# Editing a nanobody against a PRELI/MSF1 domain

A lone tryptophan sits in a loop at this site on a tetrapod PRELI/MSF1 domain-containing protein, near a helix rich in leucine and phenylalanine. The binder was a 119-residue nanobody, numbered sequentially along its chain. Every structure and every effect on binding described here was computed, and none was measured.

Target sequence: MGVVLDVKNVYRYPFQEVVNSYLNKFSILNVPNVYLEEESWLDMKTRVMTLKSRCLTWAQYASLNEESVYRECKDNPNWTEFIQRGTISITGAGILNCVLETFAYTFLKQGVKKSISIMETILQERYGCPFS

Starting binder: QVQLVESGGGLVQAGGSLRLSCAASGSISSMNIMGWYRQAPGKQRELVAAINTEGITKYADSVKGRFTISRDNAKNTVYLQMNSLKPGDTAVYYCNLLDFIGYELLAYWGQGTQVTVSS

Structure prediction before any mutation:
């Protein structure tokens, strides 16, 4: 049994600016001894970036996976849609599994809110005020 | 190093009430889960209730409506109000702390406090 968090956010910046800022976000969020496996696909012609990542640090206790899409908004080329699905399944903690899964949703939600805030900060610093 | 100190156990007649307390001392992160588990003789330890720092709770089905978990974040103390006690609630009750420090999860257990419900 696992926990799923679905997130949607719109960055009011063009696709290229959001993609450029994505890698900068990692340098700010540098967390030592956390190991991630990530695959990414970027199509500049269709202006879609897809990401799949898996956390390897706690693999014996938990499966943590994220799938994300950044895409130019259909109605506004100056805006970029972000859609993410994160999943956690806890299998190696014995009698604590159910409690950990129950609260994993809260921790995922807090982490995503922080990540979006950092990305918006990077975008404003690099590119100025967001498009209306 | 974290220590958990439980109190409030004892002997009570069926239908009565008890309030358990567990204080956590030492360095604890702002992201943690406190809870209560119980173990009756010959049975496996089972969840009773858990609560996070935001006040989100989880209860075992067998205690819903009768038990209430709460916490005082400033004191790092968790409470279990046990009402309408039944002989089947007789067990050793253990306090648990799950502390999230960076990317590590640390689990701490109290020594247990006996709750005995007489019919």
């Amino acid at each position: 049994m696992g926990v799923v968090l679905d997130v949607k956010n719109v960055y009011r910046y063009p696709f290229q600016e959001v993609v450029n800022s994505y890698l900068n976000k990692f340098s700010i969020l540098n967390v030592p001894n956390v190991y991630l496996e990530e695959e990414s696909w970027l199509d500049m012609k269709t202006r879609v970036m897809t990401l799949k990542s898996r956390c390897l640090t706690w693999a014996q206790y938990a499966s943590l996976n994220e799938e994300s899409v950044y895409r130019e908004c259909k109605d506004n080329p100056n805006w970029t849609e972000f859609i993410q699905r994160g999943t956690i399944s806890i299998t190696g903690a014995g009698i604590l599994n159910c409690v950990l899964e129950t609260f994993a949703y809260t921790f995922l939600k807090q982490g995503v809110k922080k990540s979006i805030s950092i990305m918006e900060t990077i975008l404003q610093e690099r590119y100025g005020c967001p498009f209306s | 190093q974290v220590q958990l100190v439980e109190s409030g156990g004892g002997l009570v007649q069926a239908g009565g009430s008890l309030r358990l307390s567990c204080a956590a001392s030492g360095s604890i992160s702002s992201m943690n889960i406190m809870g209560w588990y119980r173990q009756a003789p010959g049975k496996q330890r089972e969840l009773v209730a858990a609560i996070n720092t935001e006040g989100i709770t989880k209860y075992a089905d067998s205690v819903k409506g009768r038990f209430t978990i709460s916490r005082d974040n400033a004191k790092n103390t968790v409470y279990l109000q046990m009402n309408s006690l039944k002989p089947g609630d007789t067990a050793v009750y253990y306090c648990n702390l799950l502390d999230f420090i960076g990317y590590e999860l640390l689990a701490y257990w109290g020594q247990g406090t006996q709750v005995t419900v007489s019919s």

At the start, the binder's framework covered target Ile95, Leu96 and Val99, while CDR1 and CDR2 lay along the helix around target Phe103. CDR3 reached target Leu100 and that tryptophan, Trp58. Each trial edited the best design so far, called the reference.

## Trial 1: Ile56Tyr

Binder Ile56, in CDR2, rested against target Phe103. With tyrosine there, predicted binding was about level with the reference, and the edit was dropped. The ring met the same phenylalanine, so its extra bulk apparently bought little.

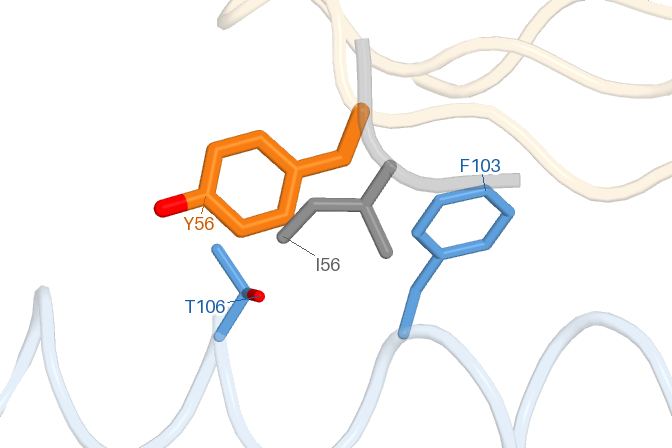
Ile56Tyr beside target Phe103 and Thr106, with the old side chain gray, the new one orange and target residues blue. In every panel, a dashed line is a polar contact in that particular model; the discussion ignores those that don't recur across predictions.

## Trial 2: Ala107Asp

Binder Ala107, in CDR3, only grazed target Leu96. The aspartate variant was predicted to bind more tightly and became the reference. Asp107 lay against Leu96, and a backbone hydrogen bond was gained between binder Tyr103 and target Trp58. A carboxylate is an odd partner for leucine, so the benefit may have come indirectly, through the loop's shape.

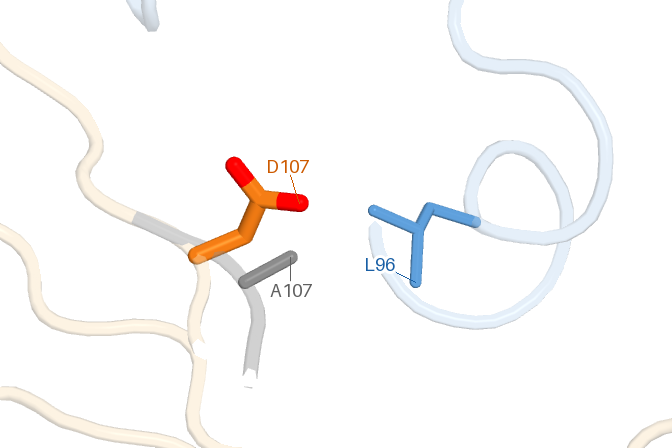
Ala107Asp beside target Leu96.

## Trial 3: Phe100Tyr + Gly102Phe + Glu104Leu

In CDR3, Phe100 contacted target Trp58 and Leu100. Gly102 brushed target Phe107, and Glu104 skimmed target Asn33, Thr57 and Trp58. The combination was computed to be favorable and was carried forward.

Tyr100 now met target Trp58 and Phe107, Phe102 reached target Leu29 and Ser115, and Leu104 found target Val31. Replacing a glycine and an acid with hydrophobic residues probably buried more nonpolar surface, although no single edit can be credited.

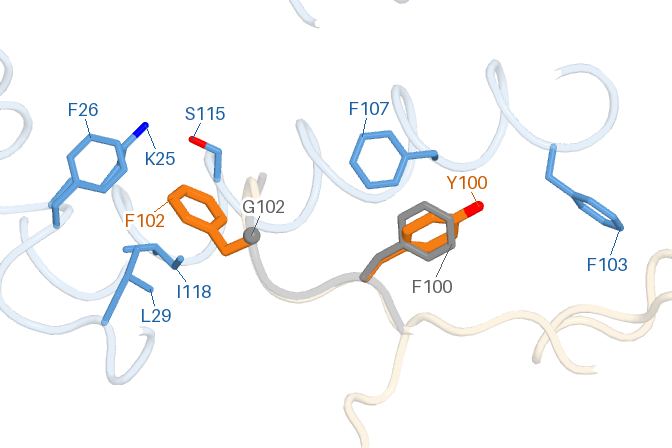
Gly102Phe and Phe100Tyr near target Phe26, Leu29, Phe107 and Ser115, with the old binder laid onto the new pose.

## Trial 4: Tyr103Arg + Leu105Pro

Binder Tyr103 sat among target Phe26, Val34, Leu36, Cys55 and Leu64, hydrogen bonding to Glu66 and, through the backbone, to Trp58. Binder Leu105 leaned on target Trp58 and Tyr61. The variant was predicted to associate far less readily and was discarded.

It could not be placed reliably on the target, leaving no contacts to read. Arginine would bring charge into a mostly oily pocket, while proline restricts the backbone and removes an amide hydrogen. Either could have been responsible.

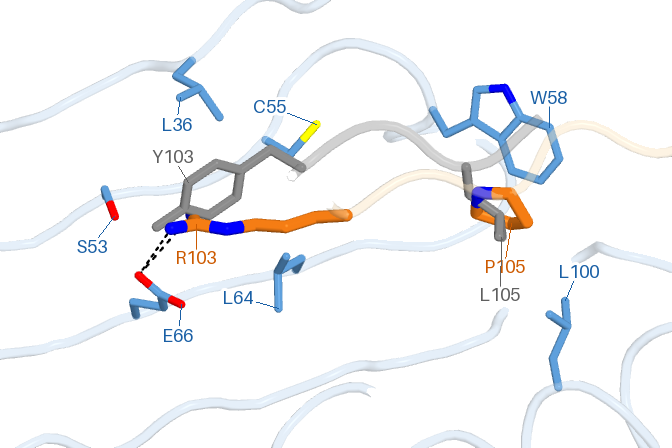
Tyr103Arg and Leu105Pro with target Leu36, Cys55, Trp58, Leu64 and Glu66.

## Trial 5: Thr53Asp + Tyr100Phe + Tyr103Phe

Thr53, in CDR2, lay just within reach of target Gln110. Binder Tyr100 contacted target Trp58 and Phe107, and binder Tyr103 filled the pocket beside target Glu66. These edits weakened the modelled grip and were not kept.

Asp53 stayed peripheral, and binder Phe100 traded target Trp58 for Leu100. Binder Phe103 retained only target Val34 and the backbone bond to Trp58. The lost hydroxyl may have anchored that ring to Glu66, but the trial did not isolate it.

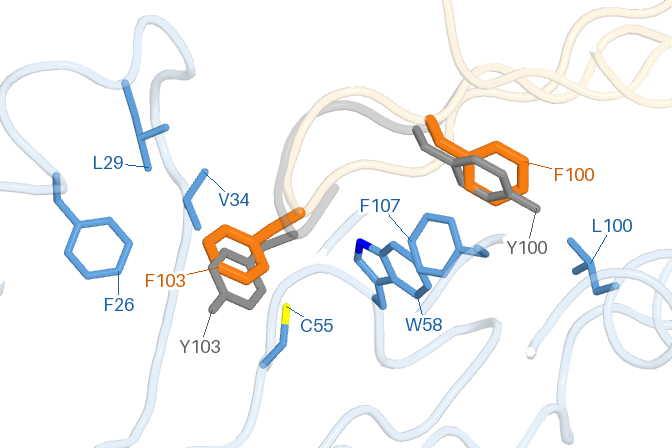
Tyr103Phe and Tyr100Phe among target Phe26, Val34, Trp58, Leu100 and Phe107.

## Trial 6: Asn32Ile

Asn32, in CDR1, had no consistent partner on the target. Isoleucine raised predicted binding, and this design became the reference.

The binder shifted, with Ile32 settling against target Phe107 and Gln110. Target Lys114 gained a hydrogen bond from binder Ser29 and a salt bridge with binder Asp99. A branched hydrophobic side chain plausibly suited the exposed aromatic ring, and the new position may have brought the polar partners together.

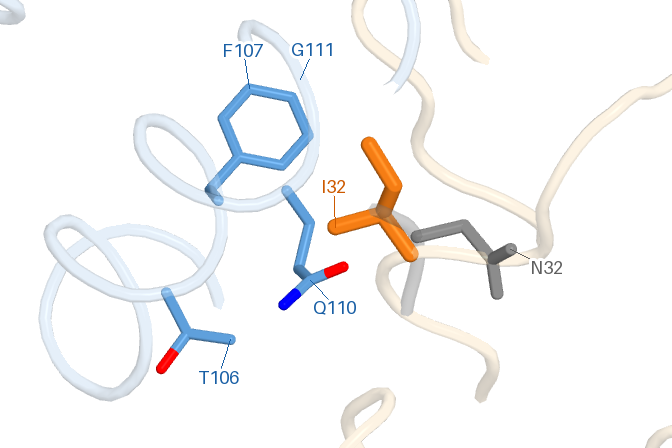
Asn32Ile near target Thr106, Phe107 and Gln110, with the old binder laid onto the new pose.

## Trial 7: Leu104Phe

Binder Leu104 now nestled among target Phe26, Val34, Leu36 and Cys55. The phenylalanine variant was expected to bind less tightly, so leucine stayed. The ring exchanged target Cys55 for Val31, and binder Ser29 lost its bond to target Lys114. The larger, flatter side chain perhaps fitted less well and nudged the binder.

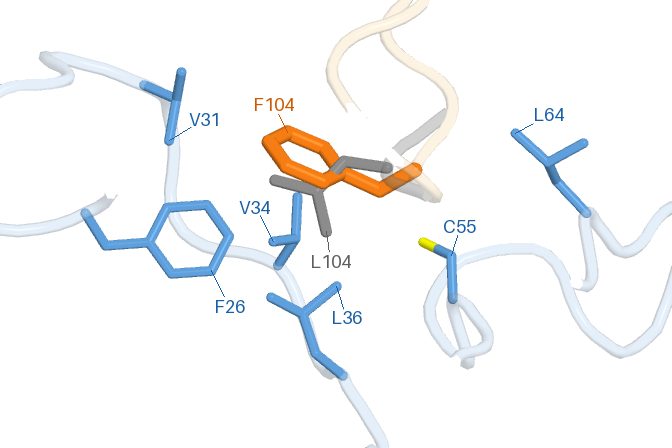
Leu104Phe among target Phe26, Val31, Val34, Leu36 and Cys55.

## Trial 8: Thr53His

Binder Thr53 had come to rest against target Gln110. Histidine was strongly unfavorable in the prediction and was rejected.

It made only glancing contact with target Thr106 and Gln110, and the binder moved. Binder Ile32 left target Phe107 and Gln110, and the Ser29 bond to target Lys114 disappeared. The ring may have been too bulky to let CDR1 sit against the helix.

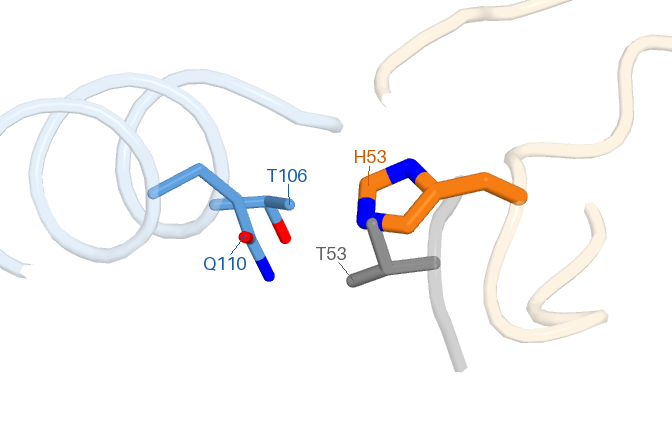
Thr53His beside target Thr106 and Gln110.

## Trial 9: Ile33Tyr + Ala50Met + Thr57Lys

Ile33, in CDR1, contacted target Val99, Phe103 and Phe107. In CDR2, Ala50 met target Val99, and Thr57 brushed target Phe103. The variant was computed to associate much less readily and was set aside.

No dependable binding arrangement emerged. Enlarging side chains that already faced the helix probably crowded it, though the blame cannot be divided among the edits.

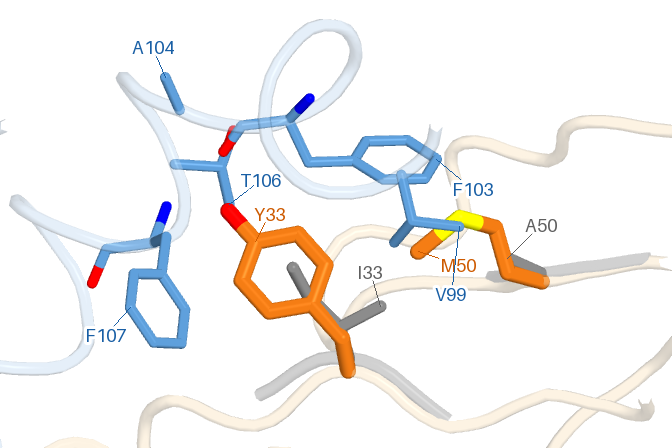
Ile33Tyr and Ala50Met near target Val99, Phe103 and Phe107, with the variant laid onto the earlier design's pose.

## Trial 10: Ser27Asn + Phe102Trp

Ser27, in CDR1, made no lasting contact. Binder Phe102 lay among target Tyr22, Lys25, Leu29, Ser115, Ile118 and Met119, with a backbone hydrogen bond to Ser115. The pair gave a firmer predicted grip, and both edits were kept.

Asn27 also lacked a steady partner. Trp102 occupied the same pocket without the Tyr22 contact or the backbone bond, while binder Tyr100 gained target Ile88 and lost a hydrogen bond to Glu66. These exchanges do not clearly explain the gain.

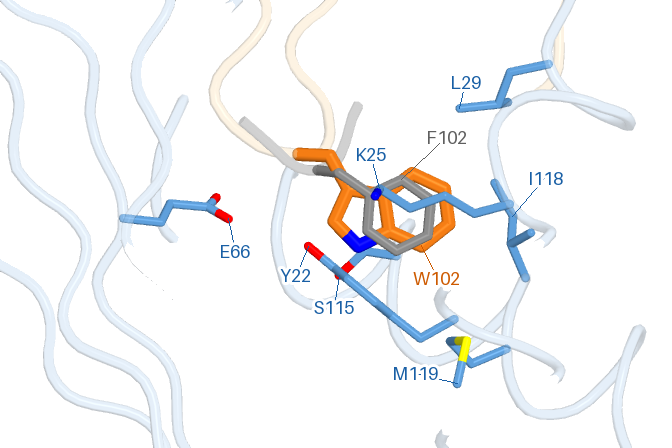
Phe102Trp among target Tyr22, Lys25, Leu29, Ser115, Ile118 and Met119.

## Trial 11: Ile101Met + Leu105Ile

In CDR3, Ile101 contacted target Lys114, Ser115 and Ile118. Leu105 touched target Trp58, Leu64, Leu100 and Phe107, with a backbone bond to Trp58. Predicted binding fell, and the reference stood.

Met101 left its helix partners for target Phe26, Ile105 lost target Leu100, and binder Tyr100 lost target Ile88 and Leu108. Both edits preserved hydrophobicity, which suggests that shape mattered here.

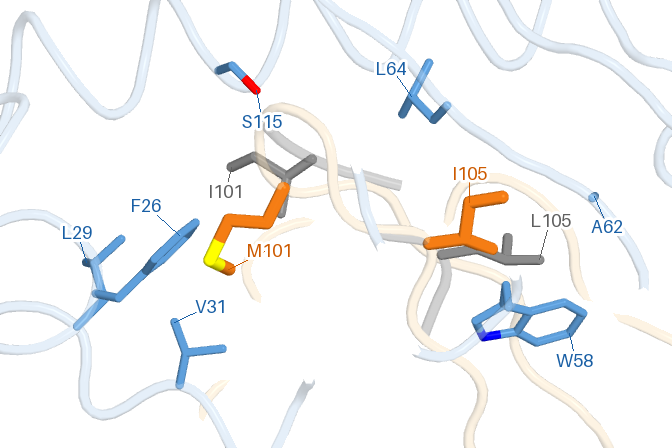
Leu105Ile and Ile101Met near target Phe26, Trp58, Leu64 and Ser115.

## Trial 12: Ser29Thr + Ile32Val + Ile101Thr

Binder Ser29 lightly touched target Lys114, Ile32 lay on target Phe107 and Gln110, and Ile101 met target Lys114, Ser115 and Ile118. The variant was predicted to bind far less tightly and was dropped.

The binder shifted, none of the new residues held a stable contact, and the salt bridge from binder Asp99 to target Lys114 broke. Shortening both isoleucines, and making one polar, probably removed support along the helix.

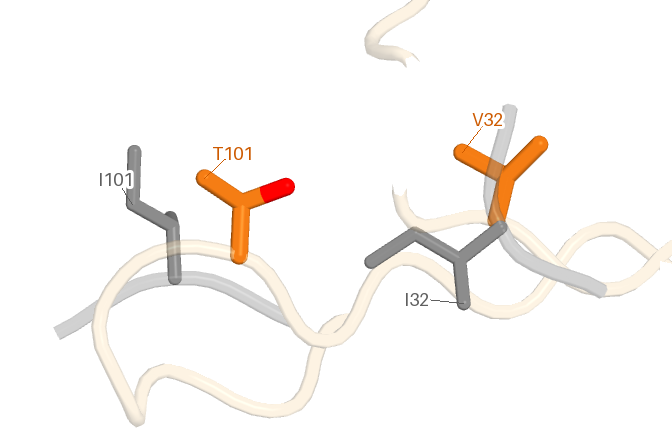
Ile101Thr and Ile32Val, with the old binder laid onto the new pose and no target residue close enough to draw.

## Trial 13: Ile56Tyr

Binder Ile56 still rested on target Phe103. On this background, tyrosine was computed to be unfavorable and was not kept. It only grazed Phe103, and binder Leu98 lost target Val99 and Phe107. Tyrosine had offered no advantage in trial 1 either, and the binder's altered position may have left it less room.

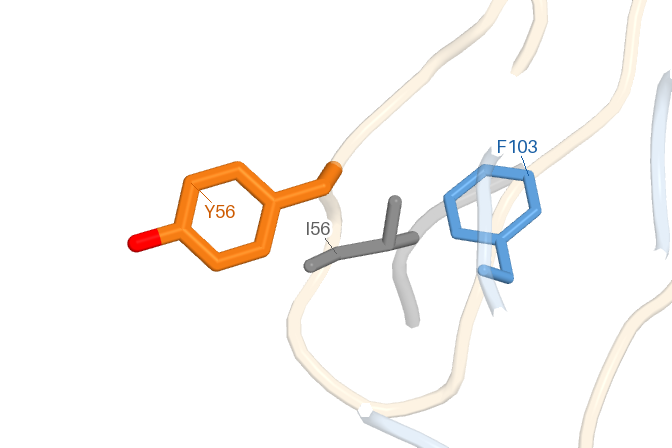
Ile56Tyr beside target Phe103.

## Trial 14: Ile33Val

Binder Ile33 contacted target Val99, Phe103 and Phe107. The valine variant was predicted to associate more readily and became the reference. Val33 kept the same partners, while binder Leu105 lost target Phe107. No new contact explains the gain, but a smaller side chain may have eased a tight fit, consistent with the possible crowding in trial 9.

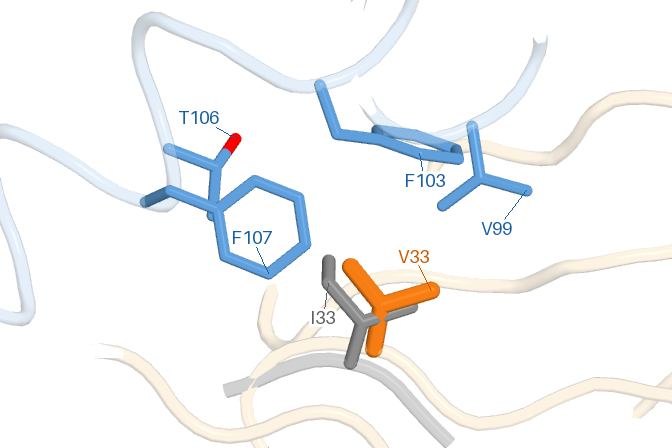
Ile33Val among target Val99, Phe103, Thr106 and Phe107.

## Trial 15: Trp102Phe

Binder Trp102 sat among target Lys25, Leu29, Ser115, Ile118 and Met119. With phenylalanine, the modelled grip was about as firm, and tryptophan was retained. Phe102 kept those neighbors and restored the backbone bond to Ser115. The pocket seemed to accept either ring, a reason not to credit tryptophan alone for trial 10.

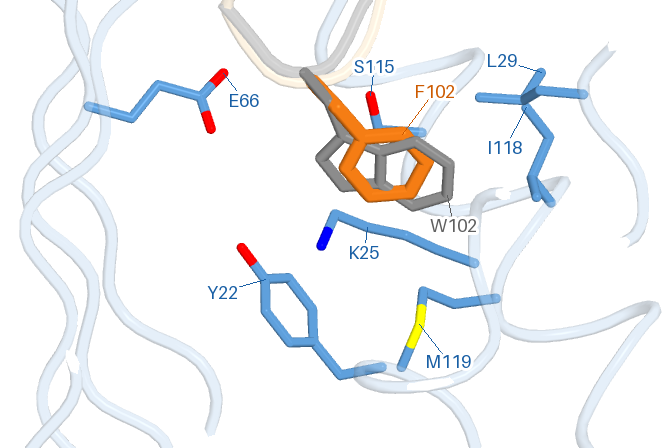
Trp102Phe among target Lys25, Leu29, Ser115, Ile118 and Met119.

## The best design

The design from trial 14 was the best overall, with a confidently modelled interface and far better predicted binding than the start. It carried Ser27Asn + Asn32Ile + Ile33Val + Phe100Tyr + Gly102Trp + Glu104Leu + Ala107Asp.

Final binder: QVQLVESGGGLVQAGGSLRLSCAASGNISSMIVMGWYRQAPGKQRELVAAINTEGITKYADSVKGRFTISRDNAKNTVYLQMNSLKPGDTAVYYCNLLDYIWYLLLDYWGQGTQVTVSS

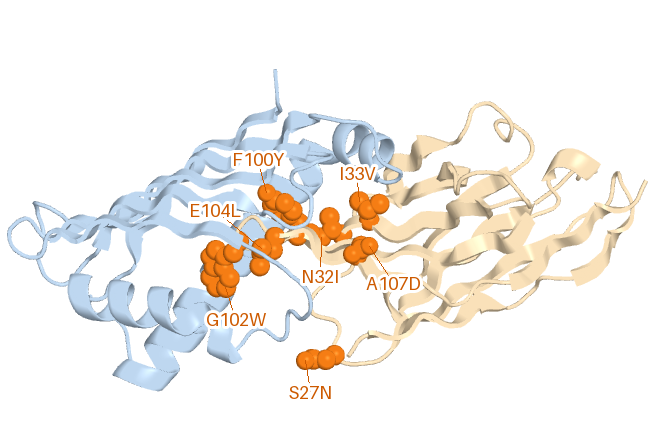
The final complex, with the target pale blue, the binder pale orange and side chains that differ from the start as orange spheres.

## What this target wants

The predictions favored compact hydrophobic side chains along the target helix carrying Val99, Phe103 and Phe107: binder Ile32, Val33 and Ile56. Binder Thr53 suited the spot near target Gln110, and binder Ser29 and Asp99 supplied polar partners for target Lys114. The unedited framework covered target Ile95 and Leu96.

In CDR3, the favored pattern was Tyr100 against target Phe107, Ile101 beside target Ser115, and phenylalanine or tryptophan at 102 toward target Leu29, Ile118 and Met119. Binder Tyr103 ended up hydrogen bonded to target Glu38 and the Glu66 backbone. Leu104 fitted among target Phe26, Val34 and Leu36, while Leu105 and Asp107 met target Trp58.

The predictions argued against aromatic rings at binder positions 53, 56 and 104. With less certainty, because the edits came in groups, they also disfavored enlarging 33 and 50, shortening 32, and replacing Ile101, Tyr103 or Leu105.